# Substitutions at a minibinder interface with endoribonuclease L-PSP

A glycine set within a helix leaves a patch of exposed backbone on endoribonuclease L-PSP, the target of this 94-residue minibinder. The structures are models, so every effect on binding is computed rather than measured.

Target sequence: MERTAVNPWDWSIKLGYNQAETIGGTTRQVVCAGQTAMDEEGNPQHPGDMRAQISLALDNLEAVLKAAEMDLSNVIKLGVYATDVDEALKNFDLMGMRFGQHQVAPPMTLLGVTRLAIPGLLFEIEATAAA

Starting binder: GELEELEEEFEEEMEEFIERVAKKAEEKGIPNAEEWVRTAVGMAEFSFYQKLYGELNSIPGLSEEEKVEIAEEHMEEIEEEMEKFEEKVEKAAQ

Here is the predicted structure of the unmutated complex.
């Protein structure tokens, strides 16, 4: 898989993301459902704790990717949704560390939302991945 | 360890930056000033951690001192970007 950054301007590079990436030479894609702070039985965890919810959502994303024989280095697009953007951003060291450790900076959309579908959830991350 | 302490100090510095610069932006009548400043700093901290841990993971066998030196270089880059952001705030409404 080849990844080529595309930036008609450069301001977002210092903020940790490219405006786009071209992706070539792939043989398969995995389109993930959004991941949240749910345990293996589908029960929401860590009410009121954005940091713990981000950590668990990332663990769940990695578990889904692993089941598809991929990891975070295969992620080509992120959608990120939070009920409180400021609280999410305060804890984005967790995001930076994990994606940085896998040497990837996939294009990302971050949005504030009124609520997530399941009460008590604060953070949701969805990924598209390729190999 | 020493890297974790440096990261904590950096985060405190960024919070102080938010408090100071958001106040300046509010005084200039910029709408949603605190949200704007927090977003800029949050993205900068995200970039810092992404670049730092990308570099740390790419080099085997780093000592704690070497990790701190790498982190300080990335912190300098972020501090320069935050200074540019603060200059934009100071020039607003002129």
């Amino acid at each position: 898989m080849e990844r080529t950054a595309v930036n008609p301007w450069d301001w977002s590079i210092k903020l940790g993301y490219n405006q786009a990436e071209t992706i070539g030479g792939t043989t398969r894609q995995v389109v993930c459902a959004g991941q949240t702070a749910m345990d293996e039985e589908g029960n929401p965890q860590h009410p009121g704790d954005m940091r713990a919810q981000i950590s668990l959502a990332l663990d769940n994303l990695e578990a889904v990717l692993k089941a598809a024989e991929m990891d975070l280095s295969n992620v080509i697009k992120l959608g990120v949704y939070a009920t409180d953007v400021d609280e999410a951003l305060k804890n984005f060291d967790l995001m930076g560390m994990r994606f940085g450790q896998h040497q990837v900076a996939p294009p990302m959309t971050l949005l504030g939302v009124t609520r997530l579908a399941i009460p008590g959830l604060l953070f949701e991350i969805e990924a598209t991945a390729a190999a | 360890g020493e890297l974790e302490e440096l990261e904590e100090e950096f985060e405190e510095e960024m919070e102080e930056f938010i408090e100071r610069v958001a106040k300046k932006a509010e005084e200039k009548g910029i709408p949603n000033a605190e949200e704007w400043v927090r977003t800029a700093v949050g993205m900068a901290e995200f970039s810092f951690y992404q670049k730092l841990y990308g570099e740390l993971n790419s080099i085997p066998g780093l000592s704690e001192e070497e990790k701190v030196e790498i982190a300080e270089e990335h912190m300098e880059e972020i501090e320069e970007e935050m200074e540019k952001f603060e200059e934009k705030v100071e020039k607003a409404a002129q």

That glycine is the target's G96. The binder lays its second helix across it, with F46, Y49 and Q50 all in contact. Each mutant is built from the running best, initially the starting design, and compared with it.

## The surface around G96 and Q103

For binding to the target, Q50→F is predicted to be severely detrimental. The binder's glutamine packs against the target's G96 and A105 and hydrogen-bonds to the backbone of G16. Phenylalanine yields no reliable pose, perhaps because a rigid ring fits this space poorly.

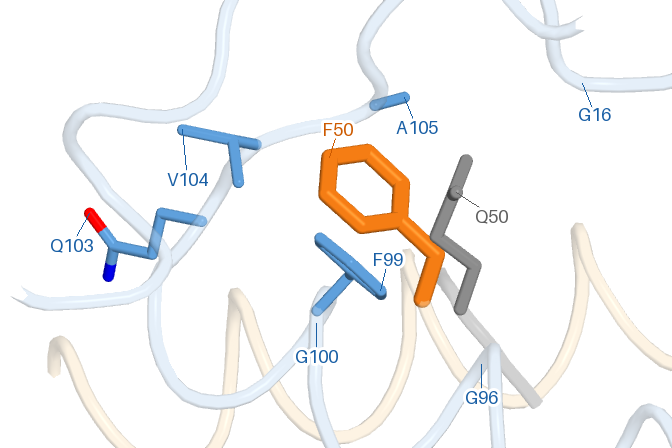
Q50→F near G16, G96 and A105, with the old side chain gray, the new one orange and target residues blue. These views use one predicted model apiece and draw its polar contacts as dashes; the description keeps to bonds found in a majority of the models.

Once G54→N, N57→Y and E81→Q are adopted, the binder is expected to bind about as before. N54 adds packing against the target's G100 and Q103, but Y57 loses a hydrogen bond to the target's Q101 backbone, and Q81 only grazes its K14. Gains and losses may cancel.

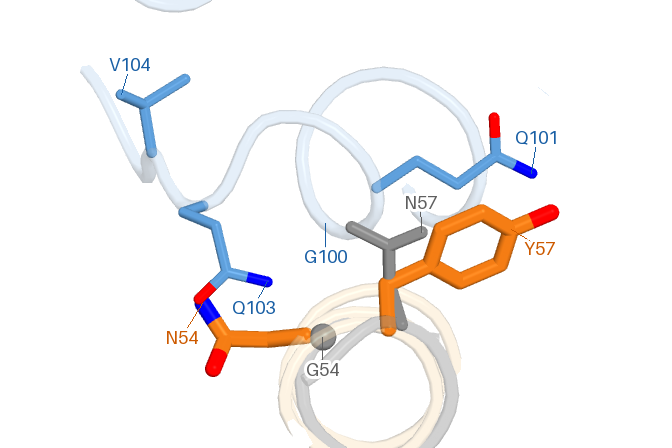
G54→N and N57→Y beside the target's G100, Q101 and Q103.

Through G54→E alone, predicted affinity holds roughly steady. Glutamate keeps the backbone hydrogen bond to the target's Q103 and packs against G100 and Q103, so there seems to be room here but little reward for filling it.

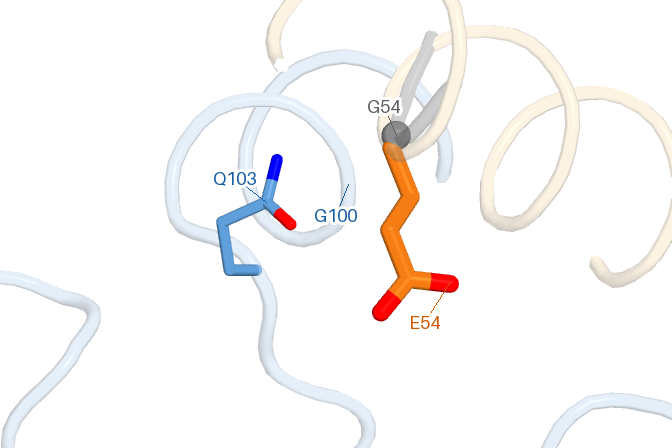
G54→E beside the target's G100 and Q103.

For the mutant carrying T39→V and F46→Y, computed affinity improves. Valine, like threonine, rests on the target's L89, but offers that leucine a wholly nonpolar surface. Tyrosine keeps the ring's contacts with the target's F92, M95 and G96 and also reaches M108. Either substitution could be responsible, and both enter the running best.

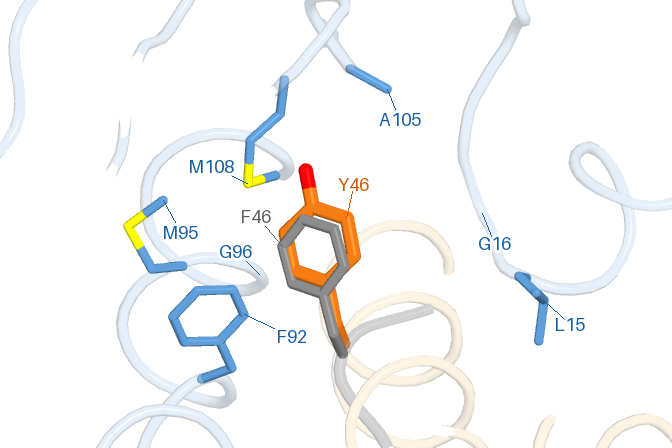
F46→Y among the target's F92, M95, G96 and M108.

For binding, Y46→S is predicted to be highly detrimental. No dependable pose remains. Serine retains a hydroxyl but cannot span the target's F92, M95, G96 and M108, suggesting that the ring anchors the interface.

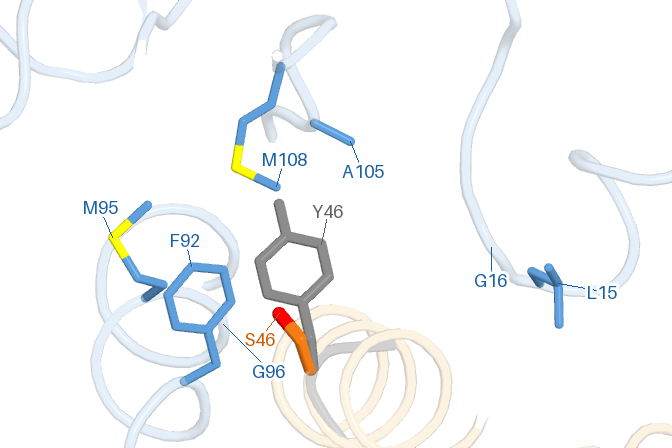
Y46→S near the target's F92, M95, G96 and M108.

With I78→F adopted, the binder is modelled to bind much as before. Neither side chain, on the binder's third helix, touches the target consistently, which probably explains the indifference.

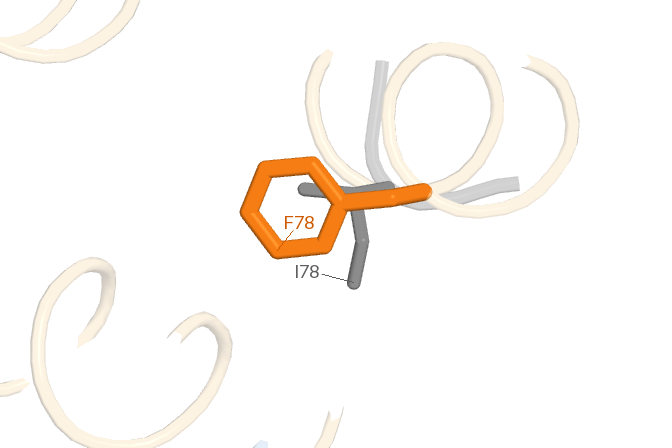
I78→F, with no target residue close enough to be drawn.

## The flanks at D86 and K14

When the binder is modified through E35→N, E45→L and Q50→L, its predicted affinity rises. E35 places a negative charge near the target's D86, whereas neutral N35 hydrogen-bonds to both D86 and K90. L45, at a position previously without steady contact, merely brushes the target's D93. L50 gives up glutamine's hydrogen bond, by now to the target's V104 backbone, and packs against G16, G96, F99 and A105. Charge relief and nonpolar packing are both plausible causes, and all three substitutions are carried forward.

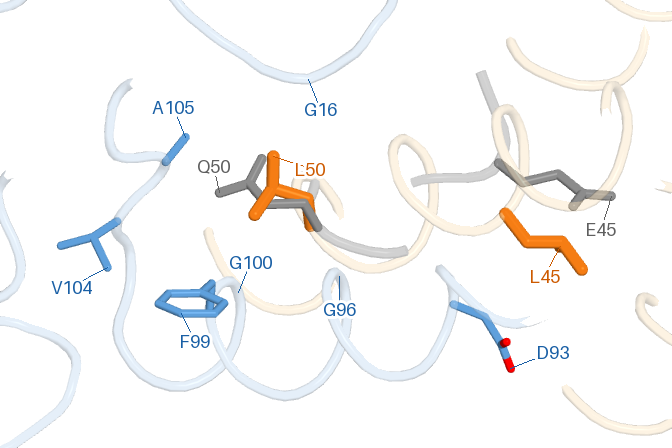
Q50→L and E45→L near the target's G16, D93, G96, F99 and A105.

For the K51→E mutant, predicted affinity declines. The binder's lysine lightly touches the target's I13 and K14, while glutamate makes no lasting contact. So small a difference does not readily explain the loss.

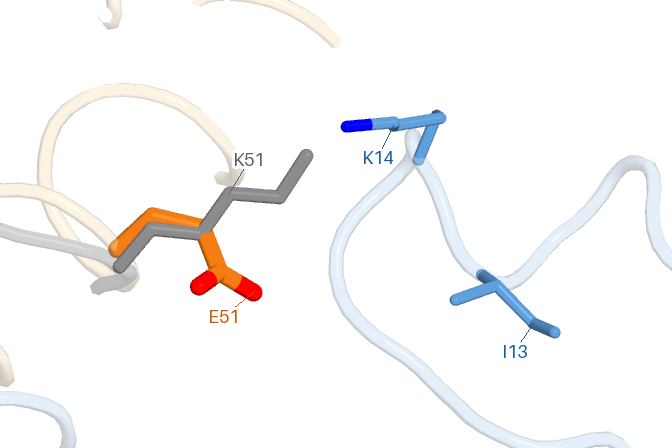
K51→E beside the target's I13 and K14.

For binding, V39→Q with L45→M is expected to be strongly detrimental. The pose shifts: Q39 lies against the target's G16 and A105, away from valine's partners D86, L89 and K90, and the binder's N35 loses both hydrogen bonds. M45 has no steady contact. A longer, polar residue may not fit valine's place, although the two substitutions are not separated.

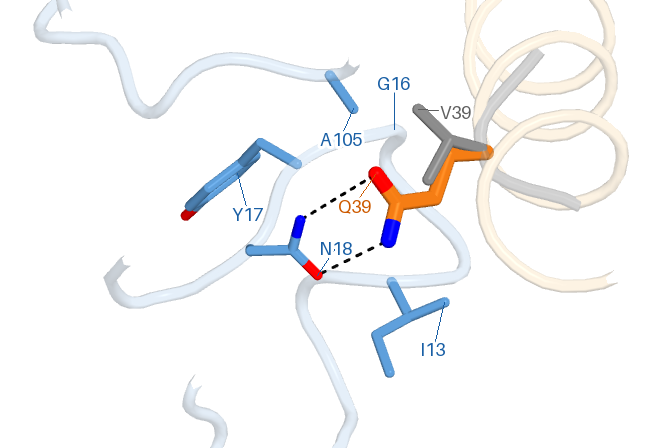
V39→Q near the target's G16, Y17 and A105, with the old binder laid onto the new pose.

Once K51→I is adopted, the binder is predicted to bind far more loosely. Isoleucine also loses the light contact with the target's I13 and K14. Nearby, the binder's Y46 and S47 lose hydrogen bonds to the backbone of G16 and K14, respectively. Lysine may help indirectly, by a route the contacts leave unclear.

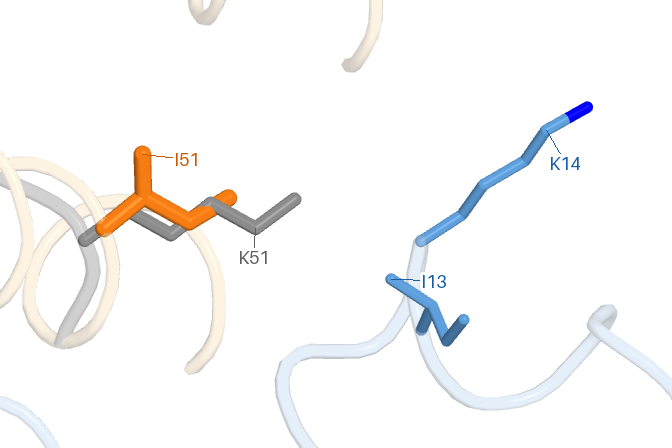
K51→I beside the target's I13 and K14.

Through L50→A and E81→L together, modelled affinity falls steeply. No reliable pose is found. Alanine is too short to reproduce leucine's packing against the target's G16, G96, F99 and A105, and L81 cannot keep glutamate's salt bridge to K14. The two losses cannot be weighed separately here.

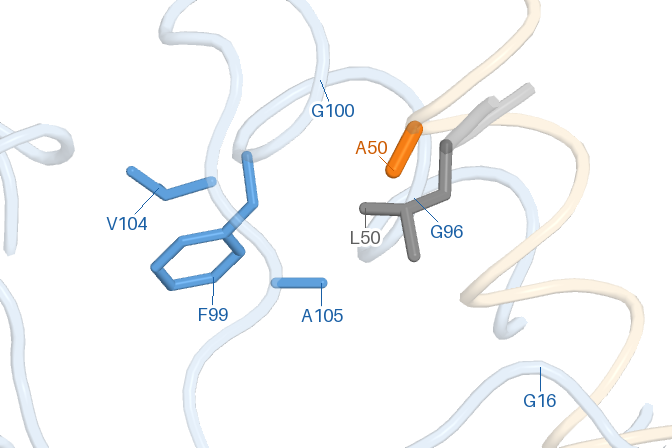
L50→A near the target's G16, G96, F99 and A105.

For the S47→V mutant, predicted affinity improves. Serine's hydrogen bond to the target's K14 backbone gives way to valine packing against L15, and a nonpolar partner probably suits that leucine better. The binder's E81 also loses its salt bridge, which therefore appears dispensable. V47 joins the running best.

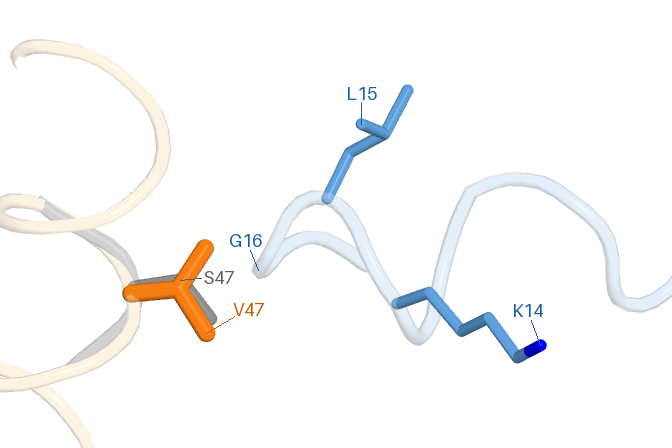
S47→V beside the target's K14, L15 and G16.

## The central patch and its rim

For binding, Y46→I is predicted to be very detrimental. Tyrosine covers the target's G16, F92, M95 and G96, while isoleucine gives no trustworthy pose. Hydrophobicity alone seems insufficient, as a branched chain lacks the reach and flat face of a ring.

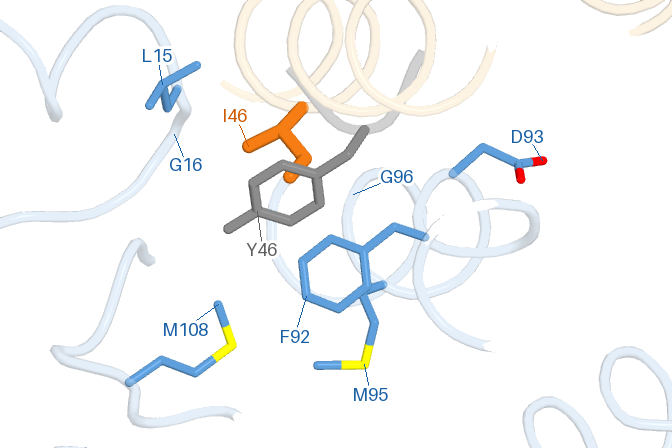
Y46→I near the target's G16, F92, M95 and G96.

With L50→F adopted, the binder is expected to bind much more loosely. The ring touches the target's G96, F99, G100, V104 and A105 but loses leucine's contact with G16. As phenylalanine also fares badly in place of glutamine, shape probably matters more here than added bulk.

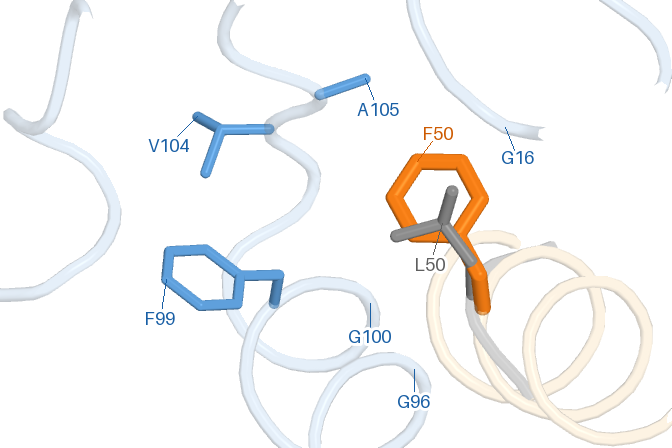
L50→F among the target's G16, G96, F99, G100, V104 and A105.

When V39→N, Y46→F and E81→M modify the binder, computed affinity falls sharply. The models settle on no reliable pose. The binder's E81 has no steady contact to lose, and F46 is compatible with the starting interface. Suspicion thus falls on placing a polar amide against the target's L89, though this remains an inference.

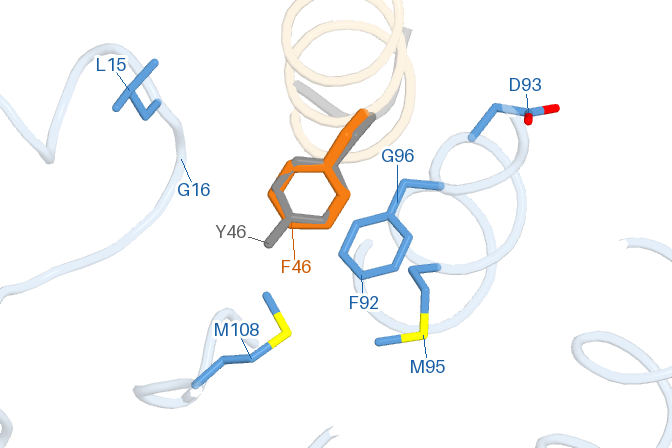
Y46→F near the target's G16, F92, M95 and G96.

For the mutant with E11→K and S58→T, predicted affinity declines. On the binder's first helix, K11 turns a like-charge pairing with the target's D93 into a salt bridge, but it also approaches the target's positive R51. The binder's N35 loses its hydrogen bond to K90, while T58, like serine, only skims Q103. The new bridge may not repay these costs.

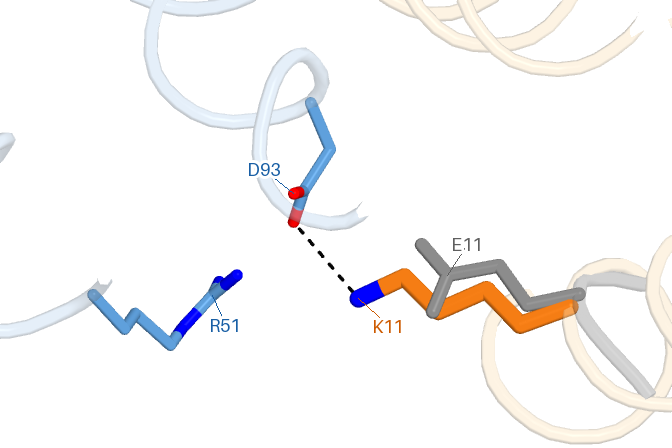
E11→K near the target's R51 and D93, with the old binder laid onto the new pose.

For binding, the combination of M43→S, L50→M and G54→A is predicted to be markedly detrimental. S43 gives up most of methionine's contact with the target's L89, and M50 touches G96 and A105 but loses G16 and F99. A54 adds packing against Q103. Since position 54 tolerates larger residues in earlier mutants, the lost packing at 43 and 50 is the likelier cause.

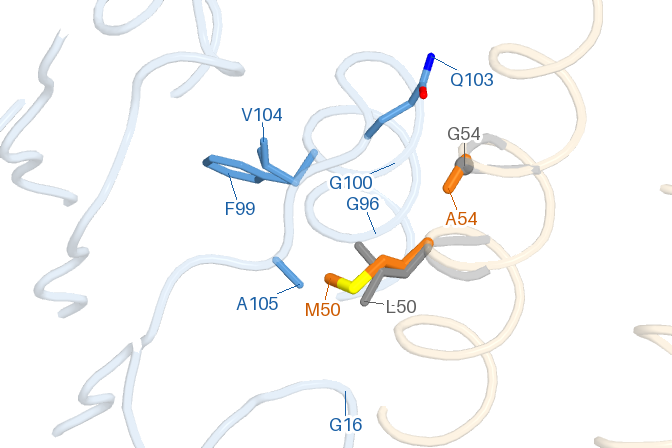
L50→M and G54→A near the target's G16, G96, F99, Q103 and A105.

Once E11→V, R38→F and N57→R are adopted, the binder is modelled to bind more loosely. V11 removes the like charge near the target's D93 without making contact, and F38 adds D86 to arginine's packing on K90. R57 still touches Q103 but loses the hydrogen bond there and the packing on Q101. That loss, or a nonpolar ring beside charged residues, may be responsible.

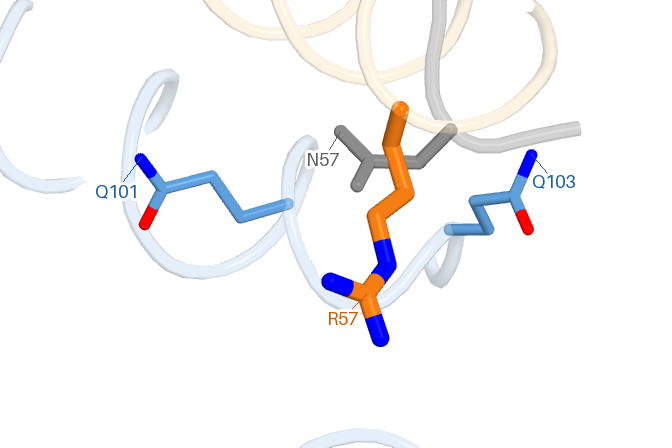
N57→R beside the target's Q101 and Q103.

## The interface as a whole

The best design carries E35→N, T39→V, E45→L, F46→Y, S47→V and Q50→L. Its modelled interface is confident, and it is predicted to bind far better than the starting design.

Final binder: GELEELEEEFEEEMEEFIERVAKKAEEKGIPNAENWVRVAVGMALYVFYLKLYGELNSIPGLSEEEKVEIAEEHMEEIEEEMEKFEEKVEKAAQ

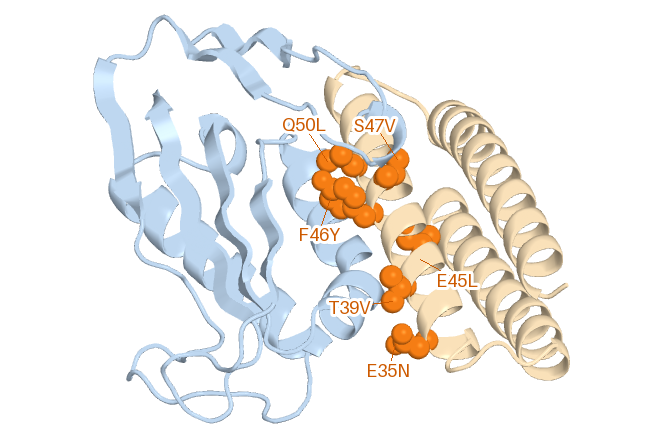
The final complex, with the target pale blue, the binder pale orange and side chains that differ from the start as orange spheres.

The predictions favor an interface carried by the binder's second helix. At its centre, position 46 needs an aromatic ring over the target's F92, M95 and G96, and the best design uses tyrosine. Position 50 appears best served by leucine against the target's G16, F99 and A105. On the flanks, the models prefer valine at 47 against the target's L15 and lysine at 51. From combined substitutions, they also point to valine at 39 and methionine at 43 against L89, and to neutral asparagine at 35 beside D86 and K90. Positions 54 and 78 appear permissive.

The predictions argue against serine or isoleucine at 46, phenylalanine at 50, and glutamate or isoleucine at 51. Less certainly, they disfavor polar amides at 39 and alanine or methionine at 50. Overall, they favor well-fitted nonpolar side chains over extra bulk or additional salt bridges at the rim.